Q: What is the target, and what is the starting design?

A: The target is a manganese transport regulator from the Terrabacteria group, possibly just one domain of it, and the binder is an antibody Fv. All structures and changes in binding here come from computation, not experiment.

Target: MSKAALTDSIQDYLKGIYKLSAEGGVTSVSALARQQGVSPASASAMVKKLAALELADHQPYGGVVLTRSGEQVALEIIRHHRLLELYLAETLGVHVDDVHDEADRLEHVISEELEARIDRALGFPTHDPHGDPIPDAELRWPRSSALG

Starting design: VH: QVQLQQSDAELVKPGASVKISCKASGYTFKHPSIHWVKQKPEQGLEWIGYIELYYGTTKYNEKFKGKATLTADKSSSTAYMQLNSLTSEDSAVYFCKMIVPDYWGQGTTLTVSS VL: DIVMTQSQKFMSTSLGNRVSVTCKASQNIYKNLAWFQQKPGQSPKTLIYSASKRHSGVPDRFTGSGSGTDFTLTINNVQSEDLAEYFCQQEKKLPLTFGGGTKLEIK

This is the structural model for those sequences.
Amino acid sequence: MSKAALTDSIQDYLKGIYKLSAEGGVTSVSALARQQGVSPASASAMVKKLAALELADHQPYGGVVLTRSGEQVALEIIRHHRLLELYLAETLGVHVDDVHDEADRLEHVISEELEARIDRALGFPTHDPHGDPIPDAELRWPRSSALG
Amino acid sequence: QVQLQQSDAELVKPGASVKISCKASGYTFKHPSIHWVKQKPEQGLEWIGYIELYYGTTKYNEKFKGKATLTADKSSSTAYMQLNSLTSEDSAVYFCKMIVPDYWGQGTTLTVSS
Amino acid sequence: DIVMTQSQKFMSTSLGNRVSVTCKASQNIYKNLAWFQQKPGQSPKTLIYSASKRHSGVPDRFTGSGSGTDFTLTINNVQSEDLAEYFCQQEKKLPLTFGGGTKLEIK
Repeated sequence: MSKAALTDSIQDYLKGIYKLSAEGGVTSVSALARQQGVSPASASAMVKKLAALELADHQPYGGVVLTRSGEQVALEIIRHHRLLELYLAETLGVHVDDVHDEADRLEHVISEELEARIDRALGFPTHDPHGDPIPDAELRWPRSSALG
Repeated sequence: QVQLQQSDAELVKPGASVKISCKASGYTFKHPSIHWVKQKPEQGLEWIGYIELYYGTTKYNEKFKGKATLTADKSSSTAYMQLNSLTSEDSAVYFCKMIVPDYWGQGTTLTVSS
Repeated sequence: DIVMTQSQKFMSTSLGNRVSVTCKASQNIYKNLAWFQQKPGQSPKTLIYSASKRHSGVPDRFTGSGSGTDFTLTINNVQSEDLAEYFCQQEKKLPLTFGGGTKLEIK
């Protein structure tokens, strides 16, 4: 999935829906509005736009779910974000408390070539500087098959 | 200075299992990954997979799923590779390596013979 | 999987000559390519990473070039200690894959 045609705002919303759903909570327009720091009307308009792009679907009672395509975009952005955080912290010495904001700005614009080079430069990492898992190049979560 | 010390050569019978170790020291990267590579005599190299030492997360080459099992003991910075149901095709030198920083272990020769 | 091909299995040269070892990837790997040297009975040693960056301690007579699918390791002023097998590895994505190797002989 190429994200080059999607605005930063669309990408942020897709990432947001993914994260809310992964936490086991109800993914609703109102929860998304709070998360994104926007009015419920703005969040509703964006969800409608995501649905028209076939990246999300409406659910009853204000619910929102990602399509398979929307999930892939969200995972790509999460991967960009977490790779960038680790690169900034480990390679460039940016303090761990400061990497998030930089990664938020950069996650939308890095090329696939740069992503691959960062991934290799970090040794194909599985976790970011906060201990959060990083999706791999196939957008799969790291799994422990070793049971200790 | 990074060092990767592998266990000694093994001579085993077909059908058995073997466990090869790779002890890492001298690294500064917080969460290093240990990669495993197979080299048969007069043949190329094949990547088996890796394990991240701190979290124990693994990735495998599909070709080696079921053959190889990667584990780690983070308290001793040691990675292990178990090879199951050994056949003569498993006779090879097995290397561990880190990519960041780039270092290779000395290799462990496995001979599977009746 | 990304297939890495080294078309020359063996090469022979004389001291002081220039030799080039080639490697072709089955798909674009950008510059995510490493070169290794392996002497008989030893572990591989990294020469080049990121297609053109020399690893620490590697003499400057070893140079790497290329991007995308076509890569070259050039050894200038070949020395007797350069008797070894040379292989490439793509580092773009898992599974990591290696070329078949090129054995360099020195007359």

Q: How does the antibody sit?

A: H: and L: mark its heavy and light chains, each numbered sequentially, and target residues have no prefix. CDR-H2 lies along the target loops around T126 and R143. H:I99, L:L94 and L:L96 gather around F124. On the neighbouring helix, L:Y30 rests against E112 and E113, while H:D102 and L:E91 form salt bridges with R120.

Q: The first step changes G to A at position H:56 and L to G at position L:96. What happens?

A: Computed binding goes down. H:G56 in CDR-H2 only grazes S144, whereas L:L96 in CDR-L3 packs against F124. The variant has no reliable pose, so its contacts are unknown. Removing the leucine side chain plausibly leaves F124 less covered, though the alanine could also contribute. Neither is kept.

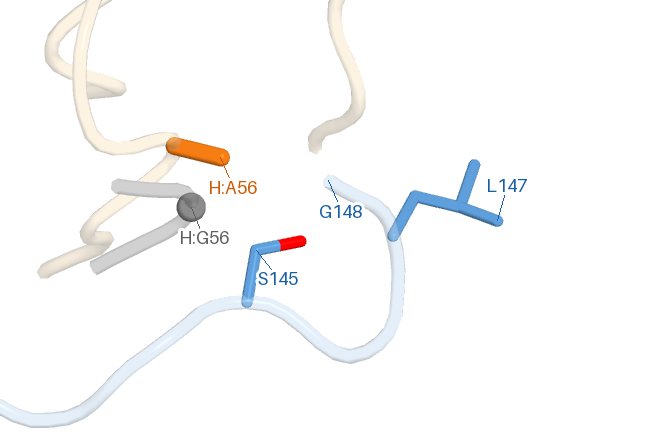
G to A at H:56 near target S145, L147 and G148, with the old side chain gray, the new one orange and target residues blue. The close-ups each come from a single predicted structure, whose polar contacts are dashed; the discussion ignores those that don't recur across predictions.

Q: What about L to P at position L:94?

A: This is a better predicted binder and becomes the best design so far. Both residues pack against F124, so the contacts alone don't explain the gain. Proline restricts the backbone and may steady CDR-L3 while still offering a nonpolar surface.

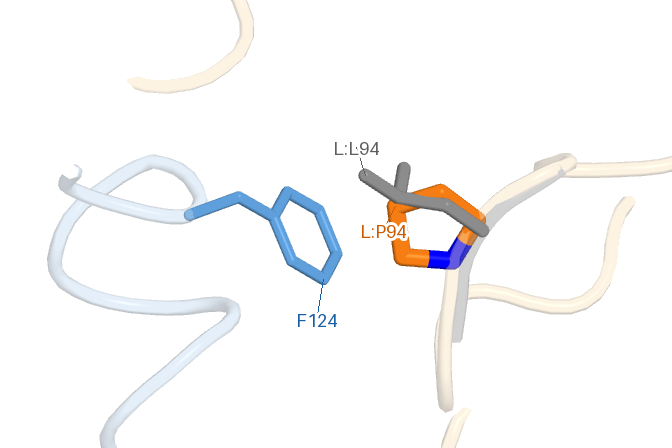
L to P at L:94, beside target F124.

Q: Next come Y to R at position L:30 and Y to W at position L:49.

A: Together they are expected to reduce affinity sharply. L:Y30 in CDR-L1 lies against E112 and E113, and the framework residue L:Y49 just brushes R120. Arginine might seem suited to glutamates, but no dependable pose emerges. Losing the flat ring or adding tryptophan's bulk could be responsible, and both substitutions are dropped.

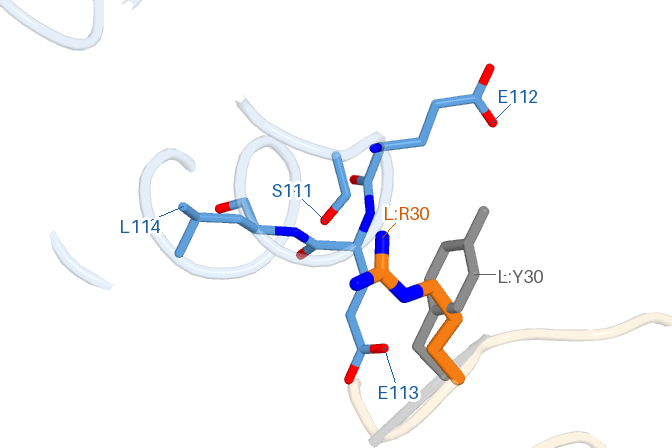
Y to R at L:30, laid onto the earlier pose near target E112 and E113.

Q: And S to H at position L:50 with P to E at position L:94?

A: The pair makes a far poorer predicted binder. L:S50 in CDR-L2 has no stable contact to lose, while L:P94 sits against F124. The variant cannot be placed with confidence. A charged carboxylate is probably a poor neighbour for that ring, although the histidine's effect is not separable. L:S50 and L:P94 stay.

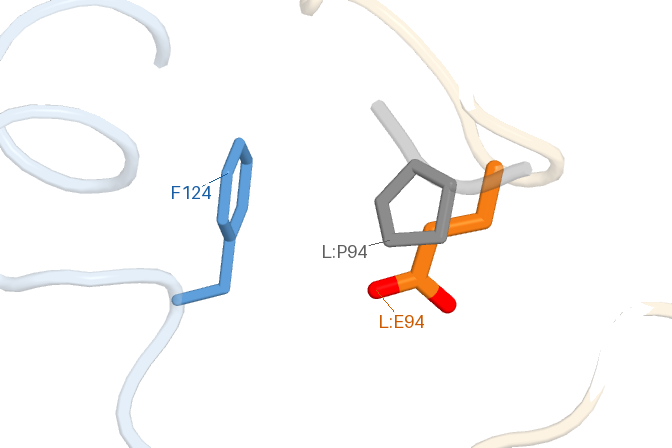
P to E at L:94, laid onto the earlier pose beside target F124.

Q: What does Y to K at position L:30 do alongside P to V at position L:94?

A: Computed binding falls steeply, and neither is retained. The old residues pack against E112, E113 and F124, and the new ones have no trustworthy pose. Both positive replacements for L:Y30 appear in losing pairs, suggesting that opposite charge cannot replace the ring's packing. Valine is nonpolar but lacks proline's backbone constraint, which may also matter.

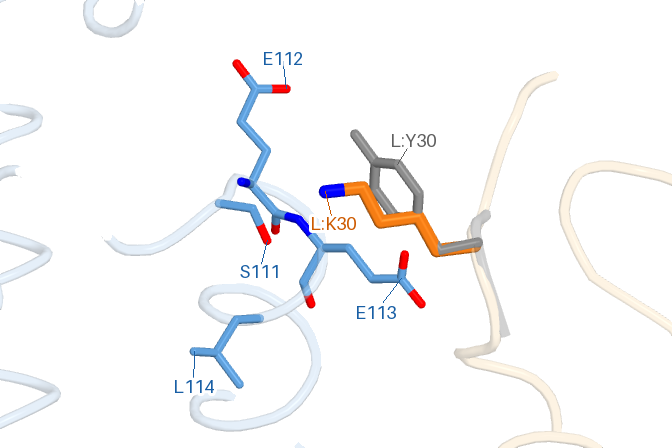
Y to K at L:30, laid onto the earlier pose near target E112 and E113.

Q: How about D to Y at position H:102 and N to L at position L:32?

A: These are expected to enhance affinity greatly, and both enter the best design so far. Going into this step, H:D102 in CDR-H3 no longer holds its starting salt bridge, and tyrosine there hydrogen-bonds to R120. In CDR-L1, L:N32 touches only A116, while leucine also reaches R117 and R120, probably suiting the nonpolar stems of those arginines. H:I99 gains contact with G123 too. The credit cannot be divided between the substitutions.

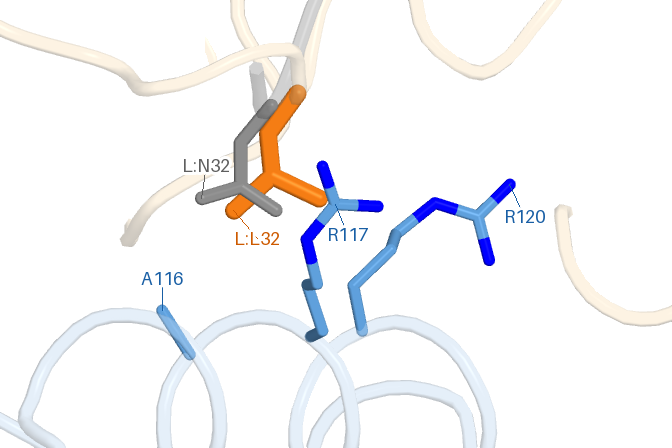
N to L at L:32, with target A116, R117 and R120.

Q: What follows from F to Y at position H:29 and P to Q at position H:32?

A: Computed binding goes up, and both are carried forward. Neither original CDR-H1 residue has a steady contact. H:Y29 packs against E90 and L122 and hydrogen-bonds to the L122 backbone, a bond that phenylalanine's side chain cannot make. H:Q32 stays clear of the target, but H:H31 now engages L86 and H127. Removing proline may let the loop settle differently, so either substitution could contribute.

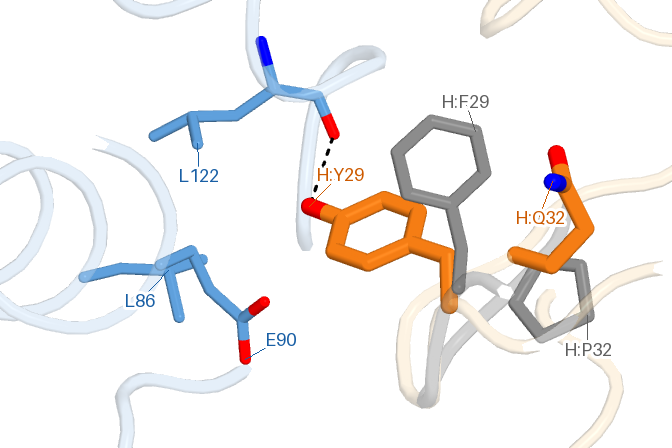
F to Y at H:29 and P to Q at H:32, with target L86, E90 and L122.

Q: Suppose the only substitution is V to W at position H:100.

A: It is expected to hurt badly. This CDR-H3 valine skims the stretch from R120 to G123. Tryptophan packs against R120 and A121, but H:E52 loses its packing and hydrogen bonds with T126. The bulky ring seems to gain local contact by disturbing the fit elsewhere, so valine stays.

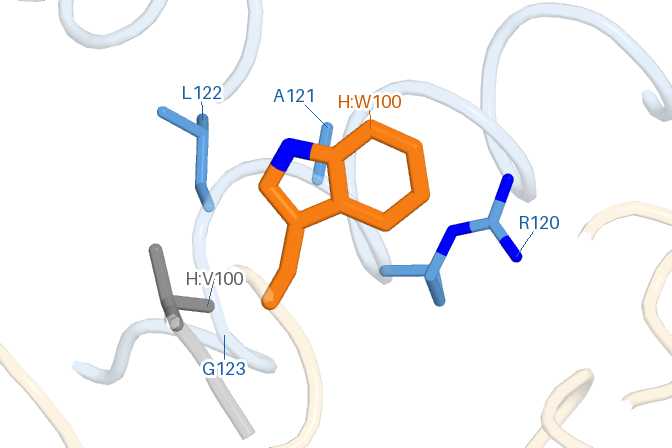
V to W at H:100, with target R120, A121, L122 and G123.

Q: What about H to V at position H:31 with K to R at position H:59?

A: The result is a much poorer predicted binder and is set aside. H:H31 packs against L86 and H127 and hydrogen-bonds to the H127 backbone. Valine, shorter and nonpolar, merely grazes P125, and H:Y29 loses its hold on E90 and L122. Lysine and arginine at H:59 both touch D136, so the disruption of CDR-H1 is the likelier cause.

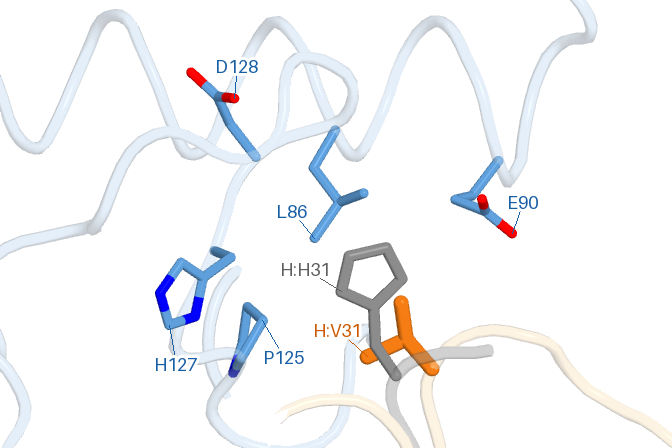
H to V at H:31, with target L86, E90, P125 and H127.

Q: Then K to Y at position L:93 and P to R at position L:94?

A: Computed binding drops a long way, and both are discarded. L:K93 packs against A137 and forms a salt bridge with E138, which tyrosine hardly reaches. L:R94 keeps the F124 contact and adds a salt bridge to D119, but H:H31 and H:T57 slip off H127. The new contacts apparently cannot offset those lost.

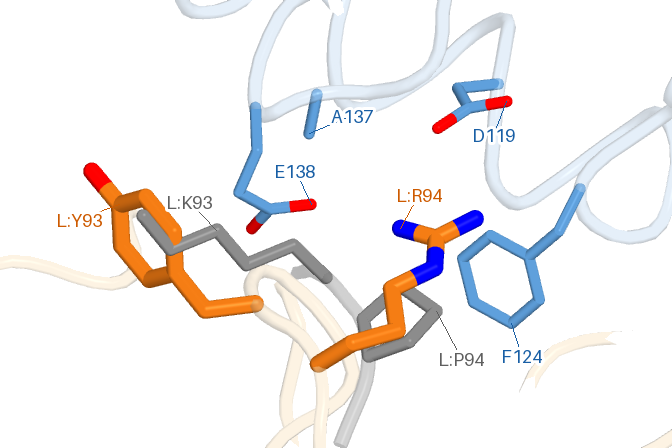
P to R at L:94 and K to Y at L:93, with target D119, F124, A137 and E138.

Q: How do T to Q at position H:57 and I to A at position H:99 fare?

A: They are expected to reduce affinity substantially and are not kept. Glutamine trades threonine's hydrogen bond to T126 for bonds to the backbone of R143 and S144, while H:Y50 and H:E52 also lose contacts with T126. Alanine preserves the backbone bond from H:99 to R120 but gives up isoleucine's packing against R120, G123 and F124. Either a loosened T126 or the missing nonpolar bulk could account for the loss.

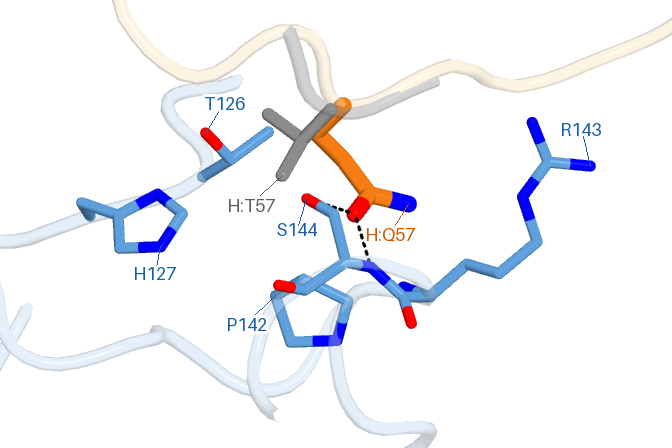
T to Q at H:57, with target T126, H127, P142, R143 and S144.

Q: And Y to F at position L:30 with K to G at position L:93?

A: This pair is expected to hurt a great deal, so the best design so far stands. Phenylalanine retains tyrosine's packing against E112, E113 and A116, whereas glycine abandons A137 and the E138 salt bridge. The pose shifts, and H:H31 moves from L86 toward E90. Losing the lysine looks the likelier cause, though tyrosine's hydroxyl may count too.

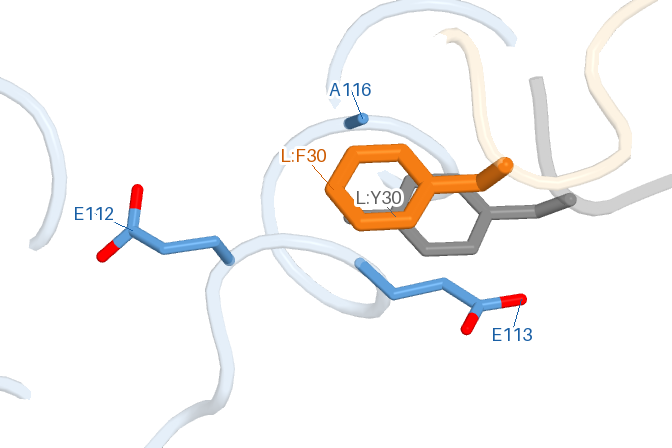
Y to F at L:30, with target E112, E113 and A116.

Q: What happens with E to S at position H:52 and T to L at position H:57?

A: Computed binding goes down markedly, and neither survives. H:E52 hydrogen-bonds to both the side chain and backbone of T126, which the shorter serine scarcely touches. Leucine keeps threonine's packing and adds S144, but has no hydroxyl to offer T126. Extra packing seems a poor exchange for these polar contacts.

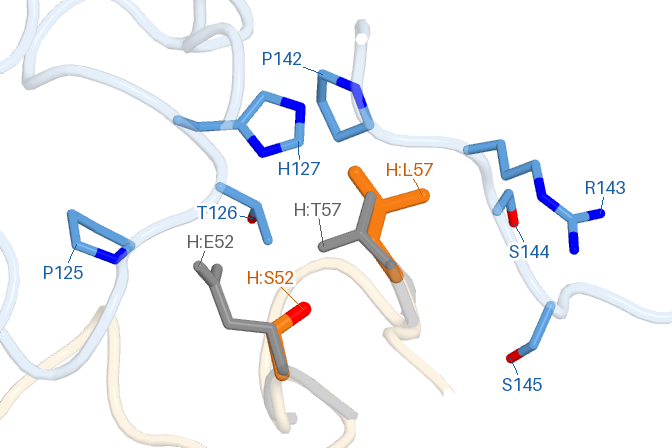
T to L at H:57 and E to S at H:52, with target T126, H127, P142, R143 and S144.

Q: What about Y to D at position H:29?

A: That is a poorer predicted binder, so tyrosine remains. Aspartate gives up the packing against E90 and L122 and the bond to the L122 backbone, and H:H31 lets go of H127. It also puts a negative charge near E90, where repulsion probably adds to the cost.

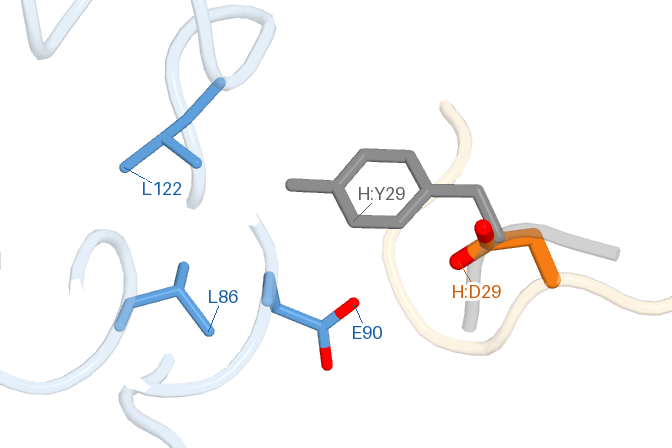
Y to D at H:29, with target L86, E90 and L122.

Q: Which design comes out best overall?

A: The one carrying H:Y29, H:Q32, H:Y102, L:L32 and L:P94. It is a far better predicted binder than the start, and its interface is modelled with confidence.

Final design: VH: QVQLQQSDAELVKPGASVKISCKASGYTYKHQSIHWVKQKPEQGLEWIGYIELYYGTTKYNEKFKGKATLTADKSSSTAYMQLNSLTSEDSAVYFCKMIVPYYWGQGTTLTVSS VL: DIVMTQSQKFMSTSLGNRVSVTCKASQNIYKLLAWFQQKPGQSPKTLIYSASKRHSGVPDRFTGSGSGTDFTLTINNVQSEDLAEYFCQQEKKPPLTFGGGTKLEIK

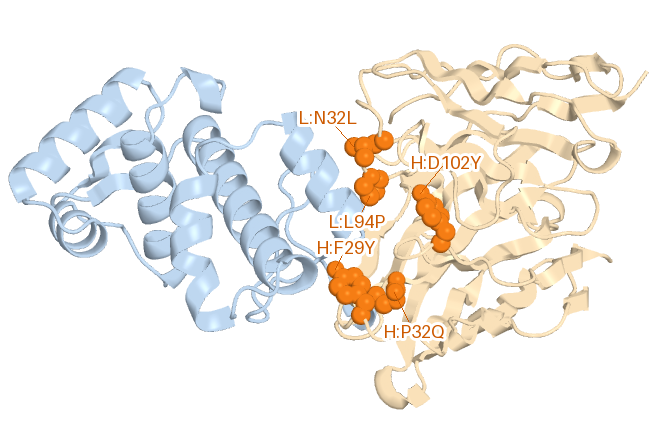
The whole final complex, with the target pale blue, the binder pale orange and side chains that differ from the start as orange spheres.

Q: So what does this target want from a binder?

A: The predictions favor nonpolar cover for F124 from H:I99, L:L96 and a proline at L:94. On the helix, they favor an aromatic ring at L:30, leucine at L:32, and the polar partners H:Y102 and L:E91 for R120. T126 is best served by hydrogen bonds from H:E52 and H:T57, and E138 by the positive L:K93. H:Y29 and H:H31 offer rings that both pack and bond to the backbone, at L122 and H127 respectively.

The predictions argue against great bulk at H:100 and negative charge at H:29. Less firmly, because the evidence comes from paired substitutions, they disfavor charge at L:30 or L:94, trimming the side chains around F124, and giving up the polar contacts with T126 or E138.